# Fitting a helical minibinder to a phenazine biosynthesis protein

A surface made largely of loops poses an awkward chemical problem. Prolines and small polar side chains offer only modest patches of nonpolar surface, and polar groups must trade water for well-placed partners when they are buried. Such is the site considered here, on a phenazine biosynthesis protein from the fungal group leotiomyceta.

Target sequence: MGLELPFVTLDVFAKERFKGNPLAVVTIPKGTHPKPTSQQKQTIAREFNLSETVFVHEDPPGGDDDKGASHGQQHQQQQRHIEIFLPTQEVPFAGHPTIGTAVSLLPQGITTLITKAGPIALAQPAPGTVQAAIPHSVHLHQAQLRSLPSFSPGDLSAVPEIREAELGAPIFNIVDGLTFILVPLASLELLSQVTLSPFKFPLDRLIDAGFTHGFICRLYYVILEEGPGKVVLRSRMIEGTFEDPATGSASCALGSYLALHSGDKRDRTIQYEITQGVEMGRESNILVEVDLKNDVVDQVRLAGTATQVMHGFISL

The binder has 65 residues, arranged as two helices joined by a loop.

Starting design: MEEELRELIRYYLEVFINNVKGFIEYVIDNGLGARRFSQALKNFIRNVEILAKAFEKELRKLLEP

Here is the predicted structure of the unmutated complex.
Amino acid sequence: MGLELPFVTLDVFAKERFKGNPLAVVTIPKGTHPKPTSQQKQTIAREFNLSETVFVHEDPPGGDDDKGASHGQQHQQQQRHIEIFLPTQEVPFAGHPTIGTAVSLLPQGITTLITKAGPIALAQPAPGTVQAAIPHSVHLHQAQLRSLPSFSPGDLSAVPEIREAELGAPIFNIVDGLTFILVPLASLELLSQVTLSPFKFPLDRLIDAGFTHGFICRLYYVILEEGPGKVVLRSRMIEGTFEDPATGSASCALGSYLALHSGDKRDRTIQYEITQGVEMGRESNILVEVDLKNDVVDQVRLAGTATQVMHGFISL
Amino acid sequence: MEEELRELIRYYLEVFINNVKGFIEYVIDNGLGARRFSQALKNFIRNVEILAKAFEKELRKLLEP
């Protein structure tokens, strides 16, 4: 009889089932021995075939060696180690998996997730809403798509107004190796005409020297309302020939960019309320909060809700 | 006018071909899991509809007196 691991699935950034961005959260119970291998976890993530699968360890770091210290550290009991897997590889951090996992763990009183990218402190600014500061090292690249010498048919939008916005869009990092082409559109009608594109971006021409050639996508957005301290937006995230229903990192990049380039350089906090995924039928509500201090991004906080959809057990 | 019409037709045919290739590459790279495939197919069909409307719009401009 093999190992059985409990799991839940959630739709992240949604208050309704069947909206938002799906996530699987698999628990590795206290005292599990032997623990699942990296290959077994990767196989489980491939079986779920969601954008990400998270493994939550109930044991503290160091495993079962700490049996005699069960009373010792209250802060350690409020922490969980997590591992985040794509169907194809493990990643050290991802936005919606962090929020979805945090929501699933609220009943257990967990206030910190320990990722391979480090600890993430969790806040609950409203019932059922989790907020986390995310890693950021923002950078605006010098090039734009207009800088490229030529395009193949289909690289850019067939809609002239969208194509012009694509050509002049800023190319912006939220962290090194995670880059978004932030395409502003004038209306929801234009946003509805956004299409998938097989364009393979030439990173050697688009990314400034000294930065990692990593992930790059287009995030299209419309500003619906702009006031002091709060901006309301609609967005779509196009990852080649795939559209992601809710992209926390892209939303954080957009908020950071808009905050830095708002023309108002005062120290302040700006809230970005971003609705993504509407056109694909998976409406998602993403909250981003950006602190500006001394003309730079001081903190970026990602927030949202999640709704549980399924629960069960994975047999190994 | 004739040359402009031919160039417009060639451009949109290449856009369509490149979109078909991109969809096929996506299916090959990501497998055929029913949920992800169904969503990718719906997105592709929507792209074709948008492309057809864009082409019609450009044709109307070219034929405008």

All structures and outcomes here are computed, and none has been tested by experiment. Each trial edits the running best and is compared with it. At first this is the starting design, which cannot be placed on the target with confidence.

## Trial 1: G33→L

In summary, G33→L moves predicted binding downward. The edit gives the binder's loop a branched side chain and less backbone freedom, which may strain the turn. Neither version has a dependable placement, so contacts cannot confirm this. G33 stays.

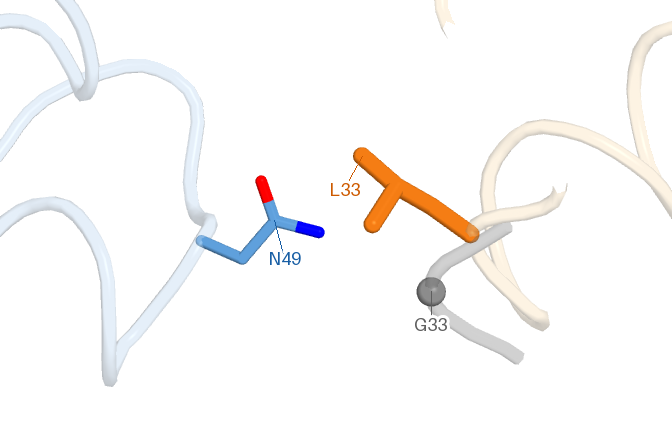
The G33→L edit near target N49, with the old side chain in gray, the new one in orange and target residues in blue. In every panel, a dashed line is a polar contact in that particular model; only those that persist from model to model count as bonds in the text.

## Trial 2: N18→I

Against the running best, N18→I is predicted to be weaker. A polar amide on binder helix 1 becomes a hydrocarbon, but the binding geometry is uncertain both before and after, leaving the result unexplained. N18 is retained.

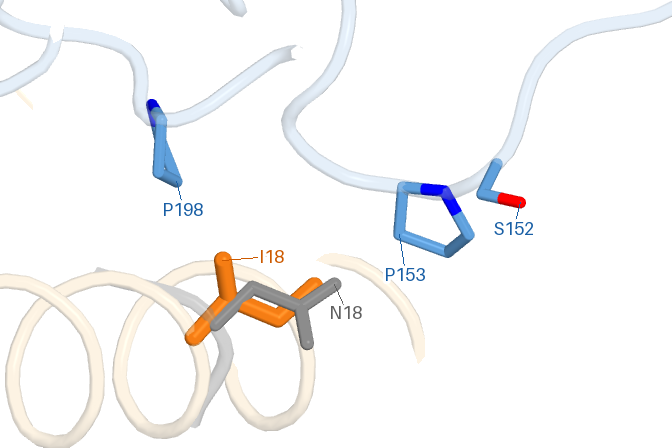
The N18→I edit with target S152, P153 and P198.

## Trial 3: N47→A

N47→A greatly strengthens predicted binding. The binder now settles into a credible position, where A47, on helix 2, just grazes target T195. So light a touch is unlikely to account for the gain. More plausibly, alanine stabilizes the helix or removes an amide that was awkward to bury. This variant becomes the running best.

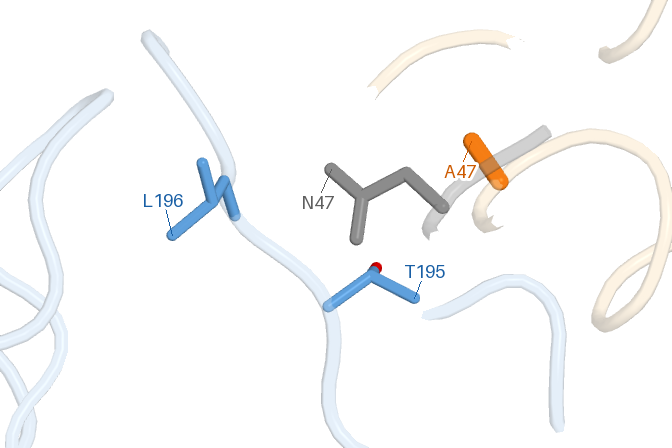
The N47→A edit with target T195 and L196.

## Trial 4: K61→V

After K61→V, the predicted affinity is much lower. Binder K61, late in helix 2, forms a salt bridge with target E161, whereas the valine variant cannot be placed reliably. The lost charge may matter, as may valine's poor fit to helical backbones. The edit is dropped.

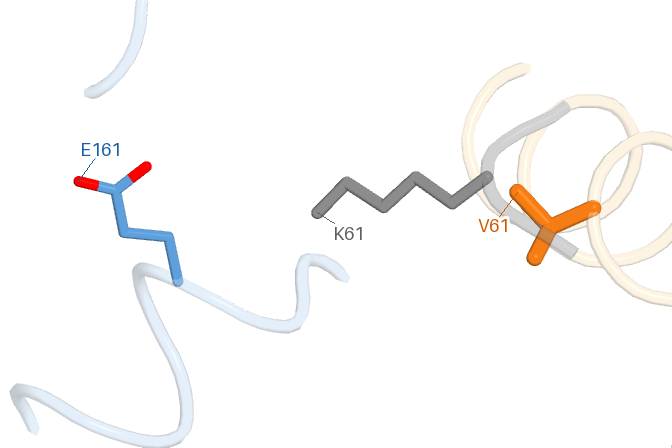
The K61→V edit with target E161.

## Trial 5: Y12→Q

The Y12→Q variant comes out as strongly affinity-lowering in the prediction. Y12, on binder helix 1, rests against target A158 and hydrogen-bonds to its backbone. With glutamine, the binder's position becomes uncertain. Glutamine can form hydrogen bonds too, but probably lacks the reach and flat surface of tyrosine. Y12 stays.

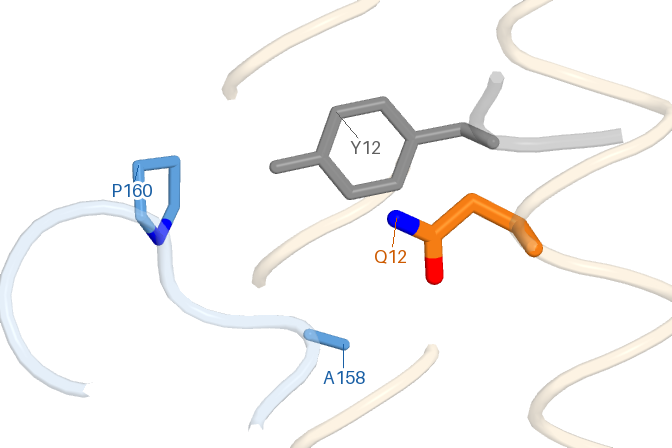
The Y12→Q edit with target A158 and P160.

## Trial 6: N18→E

For N18→E, the direction of predicted binding is sharply downward. In the running best, binder N18 hydrogen-bonds to the backbone of target P153, while the variant has no trustworthy placement. Proline's backbone offers only an acceptor, its carbonyl oxygen. Neither charged glutamate nor the earlier isoleucine has a side chain that can donate to it, which may explain why asparagine is preferred. N18 is kept.

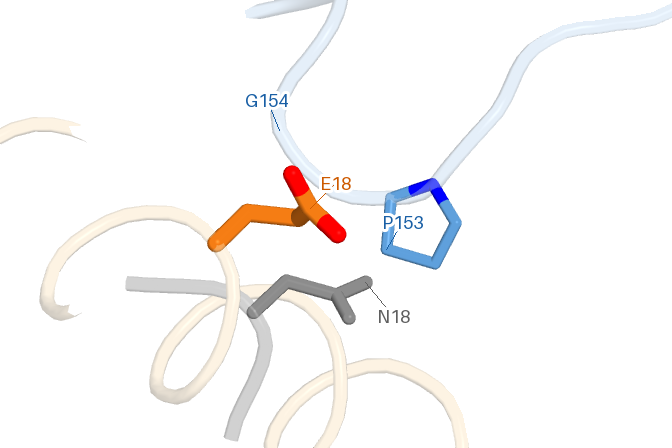
The N18→E edit with target P153 and G154.

## Trial 7: Y12→F

Compared with the running best, Y12→F is predicted to be far weaker. Phenylalanine keeps the ring but lacks the hydroxyl to bond with the backbone of target A158, and the binder again loses its defined position. Together with the glutamine result, this suggests that the position needs a hydroxyl held out on a rigid ring. Tyrosine remains.

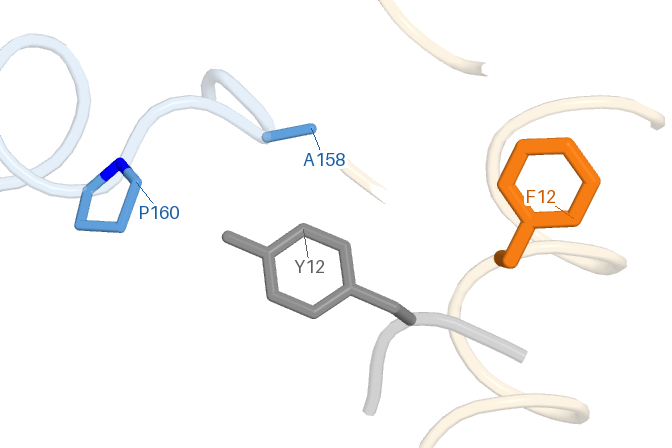
The Y12→F edit with target A158 and P160.

## Trial 8: A40→F

A40→F strengthens modelled binding. A40, on binder helix 2, has no consistent contact with the target, but the larger F40 reaches target T241, probably burying extra nonpolar surface. The interface also shifts: binder Y26 now meets T241, and A47 sits more firmly against target T195.

At the far end, binder E58 is no longer close to the like-charged target E161, and the K61 salt bridge to E161 disappears. That bridge is evidently dispensable in this arrangement, despite trial 4. F40 joins A47 in the running best.

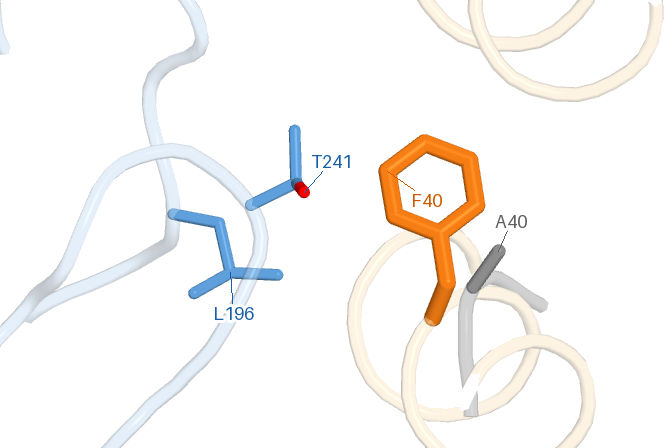
The A40→F edit with target L196 and T241, the earlier binder being overlaid on the variant's pose.

## Trial 9: E58→I

With E58→I, the expected affinity is far lower. E58, on binder helix 2, lies against target P160, and the isoleucine variant has no convincing placement. Glutamate may suit this spot because its methylene groups can touch the proline while its charge stays in water, though the contacts do not settle the cause. E58 stays.

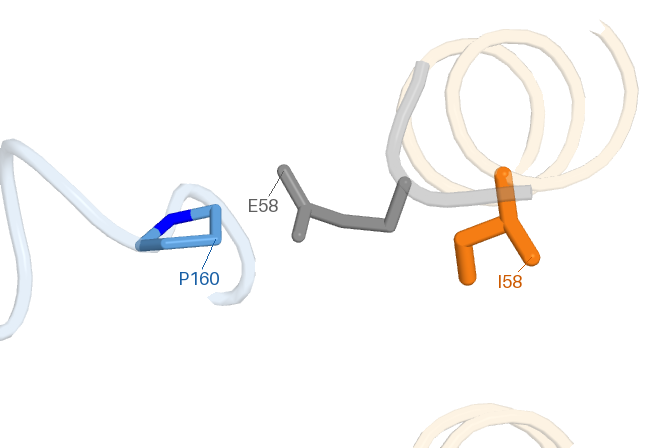
The E58→I edit with target P160, the variant being overlaid on the earlier design's pose.

## Trial 10: N43→Q

The prediction classes N43→Q as roughly affinity-preserving. Both amides, projecting from binder helix 2, lean on target L196, and the extra methylene appears to add nothing useful. The running best keeps N43.

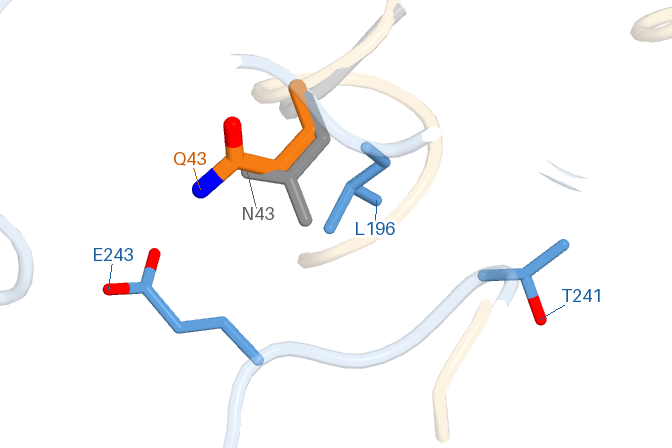
The N43→Q edit with target L196, T241 and E243.

## Trial 11: G22→M and N43→G

Together, G22→M and N43→G send predicted binding sharply upward. G22, on binder helix 1, has no lasting contact, whereas M22 nestles against target S197, P198 and T241. On helix 2, G43 only brushes target L196, which asparagine touched more fully.

Flexible, nonpolar methionine plausibly fills an empty space and steadies its helix, while glycine may let the surfaces approach more closely. Neither edit is tested alone, so the credit belongs to the pair. Both are carried forward.

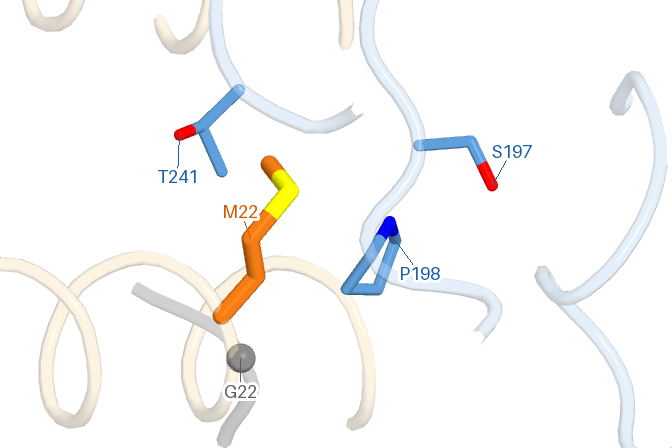
The G22→M edit with target S197, P198 and T241.

## Trial 12: V15→E

Relative to the running best, V15→E is computed to be much weaker. V15, on binder helix 1, covers target P153 and G154, and with glutamate the placement becomes unreliable. A proline and a glycine offer no positive charge, so burying a carboxylate there is probably costly. V15 is retained.

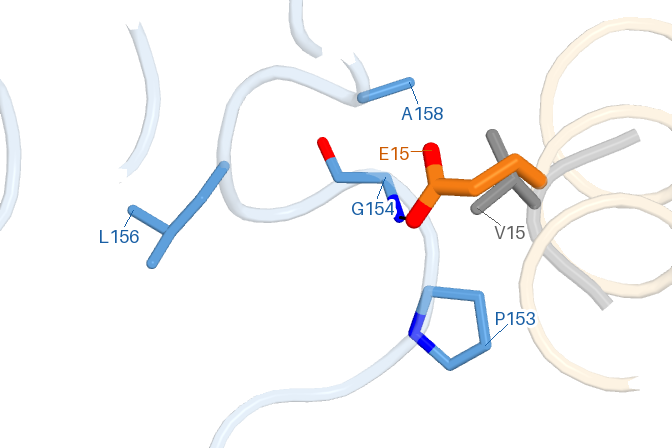
The V15→E edit with target P153, G154, L156 and A158.

## Trial 13: I50→F

I50→F greatly weakens predicted binding. I50, on binder helix 2, fits against target Q193 and T195, while F50 keeps only the Q193 contact. The broad ring seems to match this spot less well than a compact, branched side chain. I50 stays.

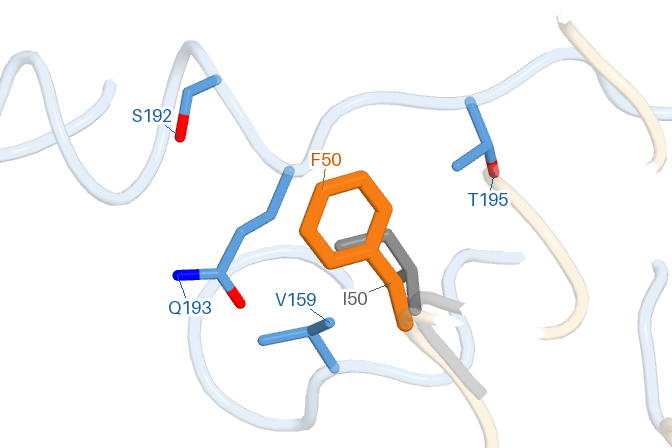
The I50→F edit with target V159, S192, Q193 and T195.

## Trial 14: R35→Y and I50→Q

After R35→Y and I50→Q, the modelled affinity is much lower. R35, in the binder's loop, lies along target N49 and hydrogen-bonds to it, while I50 contacts target Q193 and T195. The double variant cannot be positioned with any certainty. Tyrosine may miss arginine's hydrogen bond, and glutamine, like phenylalanine, may fail to reproduce isoleucine's fit. The effects cannot be separated, and neither edit is kept.

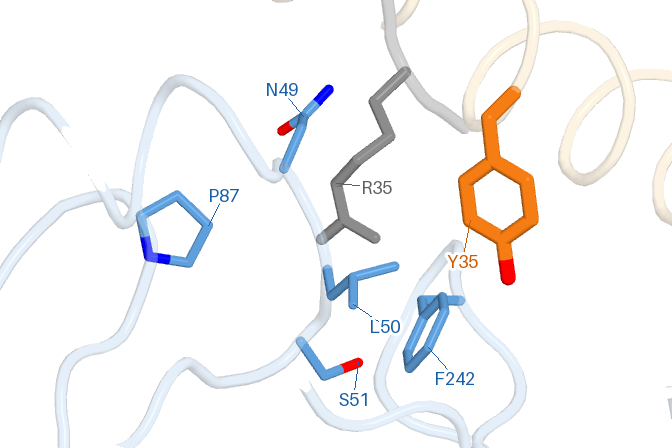
The R35→Y edit with target N49, L50, S51, P87 and F242, the variant being overlaid on the earlier design's pose.

## The resulting design

The overall best comes from trial 11 and carries G22→M, A40→F, N43→G and N47→A. Its interface is modelled with confidence, and its predicted binding is far better than that of the starting design.

Final design: MEEELRELIRYYLEVFINNVKMFIEYVIDNGLGARRFSQFLKGFIRAVEILAKAFEKELRKLLEP

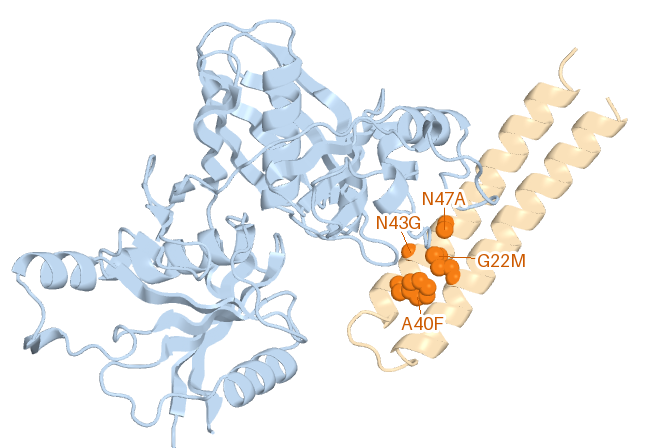
The whole final complex, with the target in pale blue, the binder in pale orange and side chains that differ from the start as orange spheres.

## What this target wants from a binder

The predictions favor nonpolar coverage of the target's T195–P198 stretch and T241. The binder supplies this with a small A47 and branched I50 at T195, an aromatic F40 against L196 and T241, and M22 at S197, P198 and T241, supported by Y26. M22 is favored in combination with G43.

Along helix 1, they favor side chains that can bond to the target's backbone, Y12 at A158 and N18 at P153, with nonpolar V15 between them. E58 is preferred to isoleucine at target P160. Other modelled hydrogen bonds join binder Y11, R35, Q39 and R46 to target R163, N49, E243 and S192, respectively, though none is tested in isolation.

The predictions argue against removing the hydroxyl or ring at binder position 12, losing the donor at 18, placing an acid at 15 or putting phenylalanine at 50. Valine at 61 and, less certainly, leucine at 33 are also disfavored in the designs where they are tried.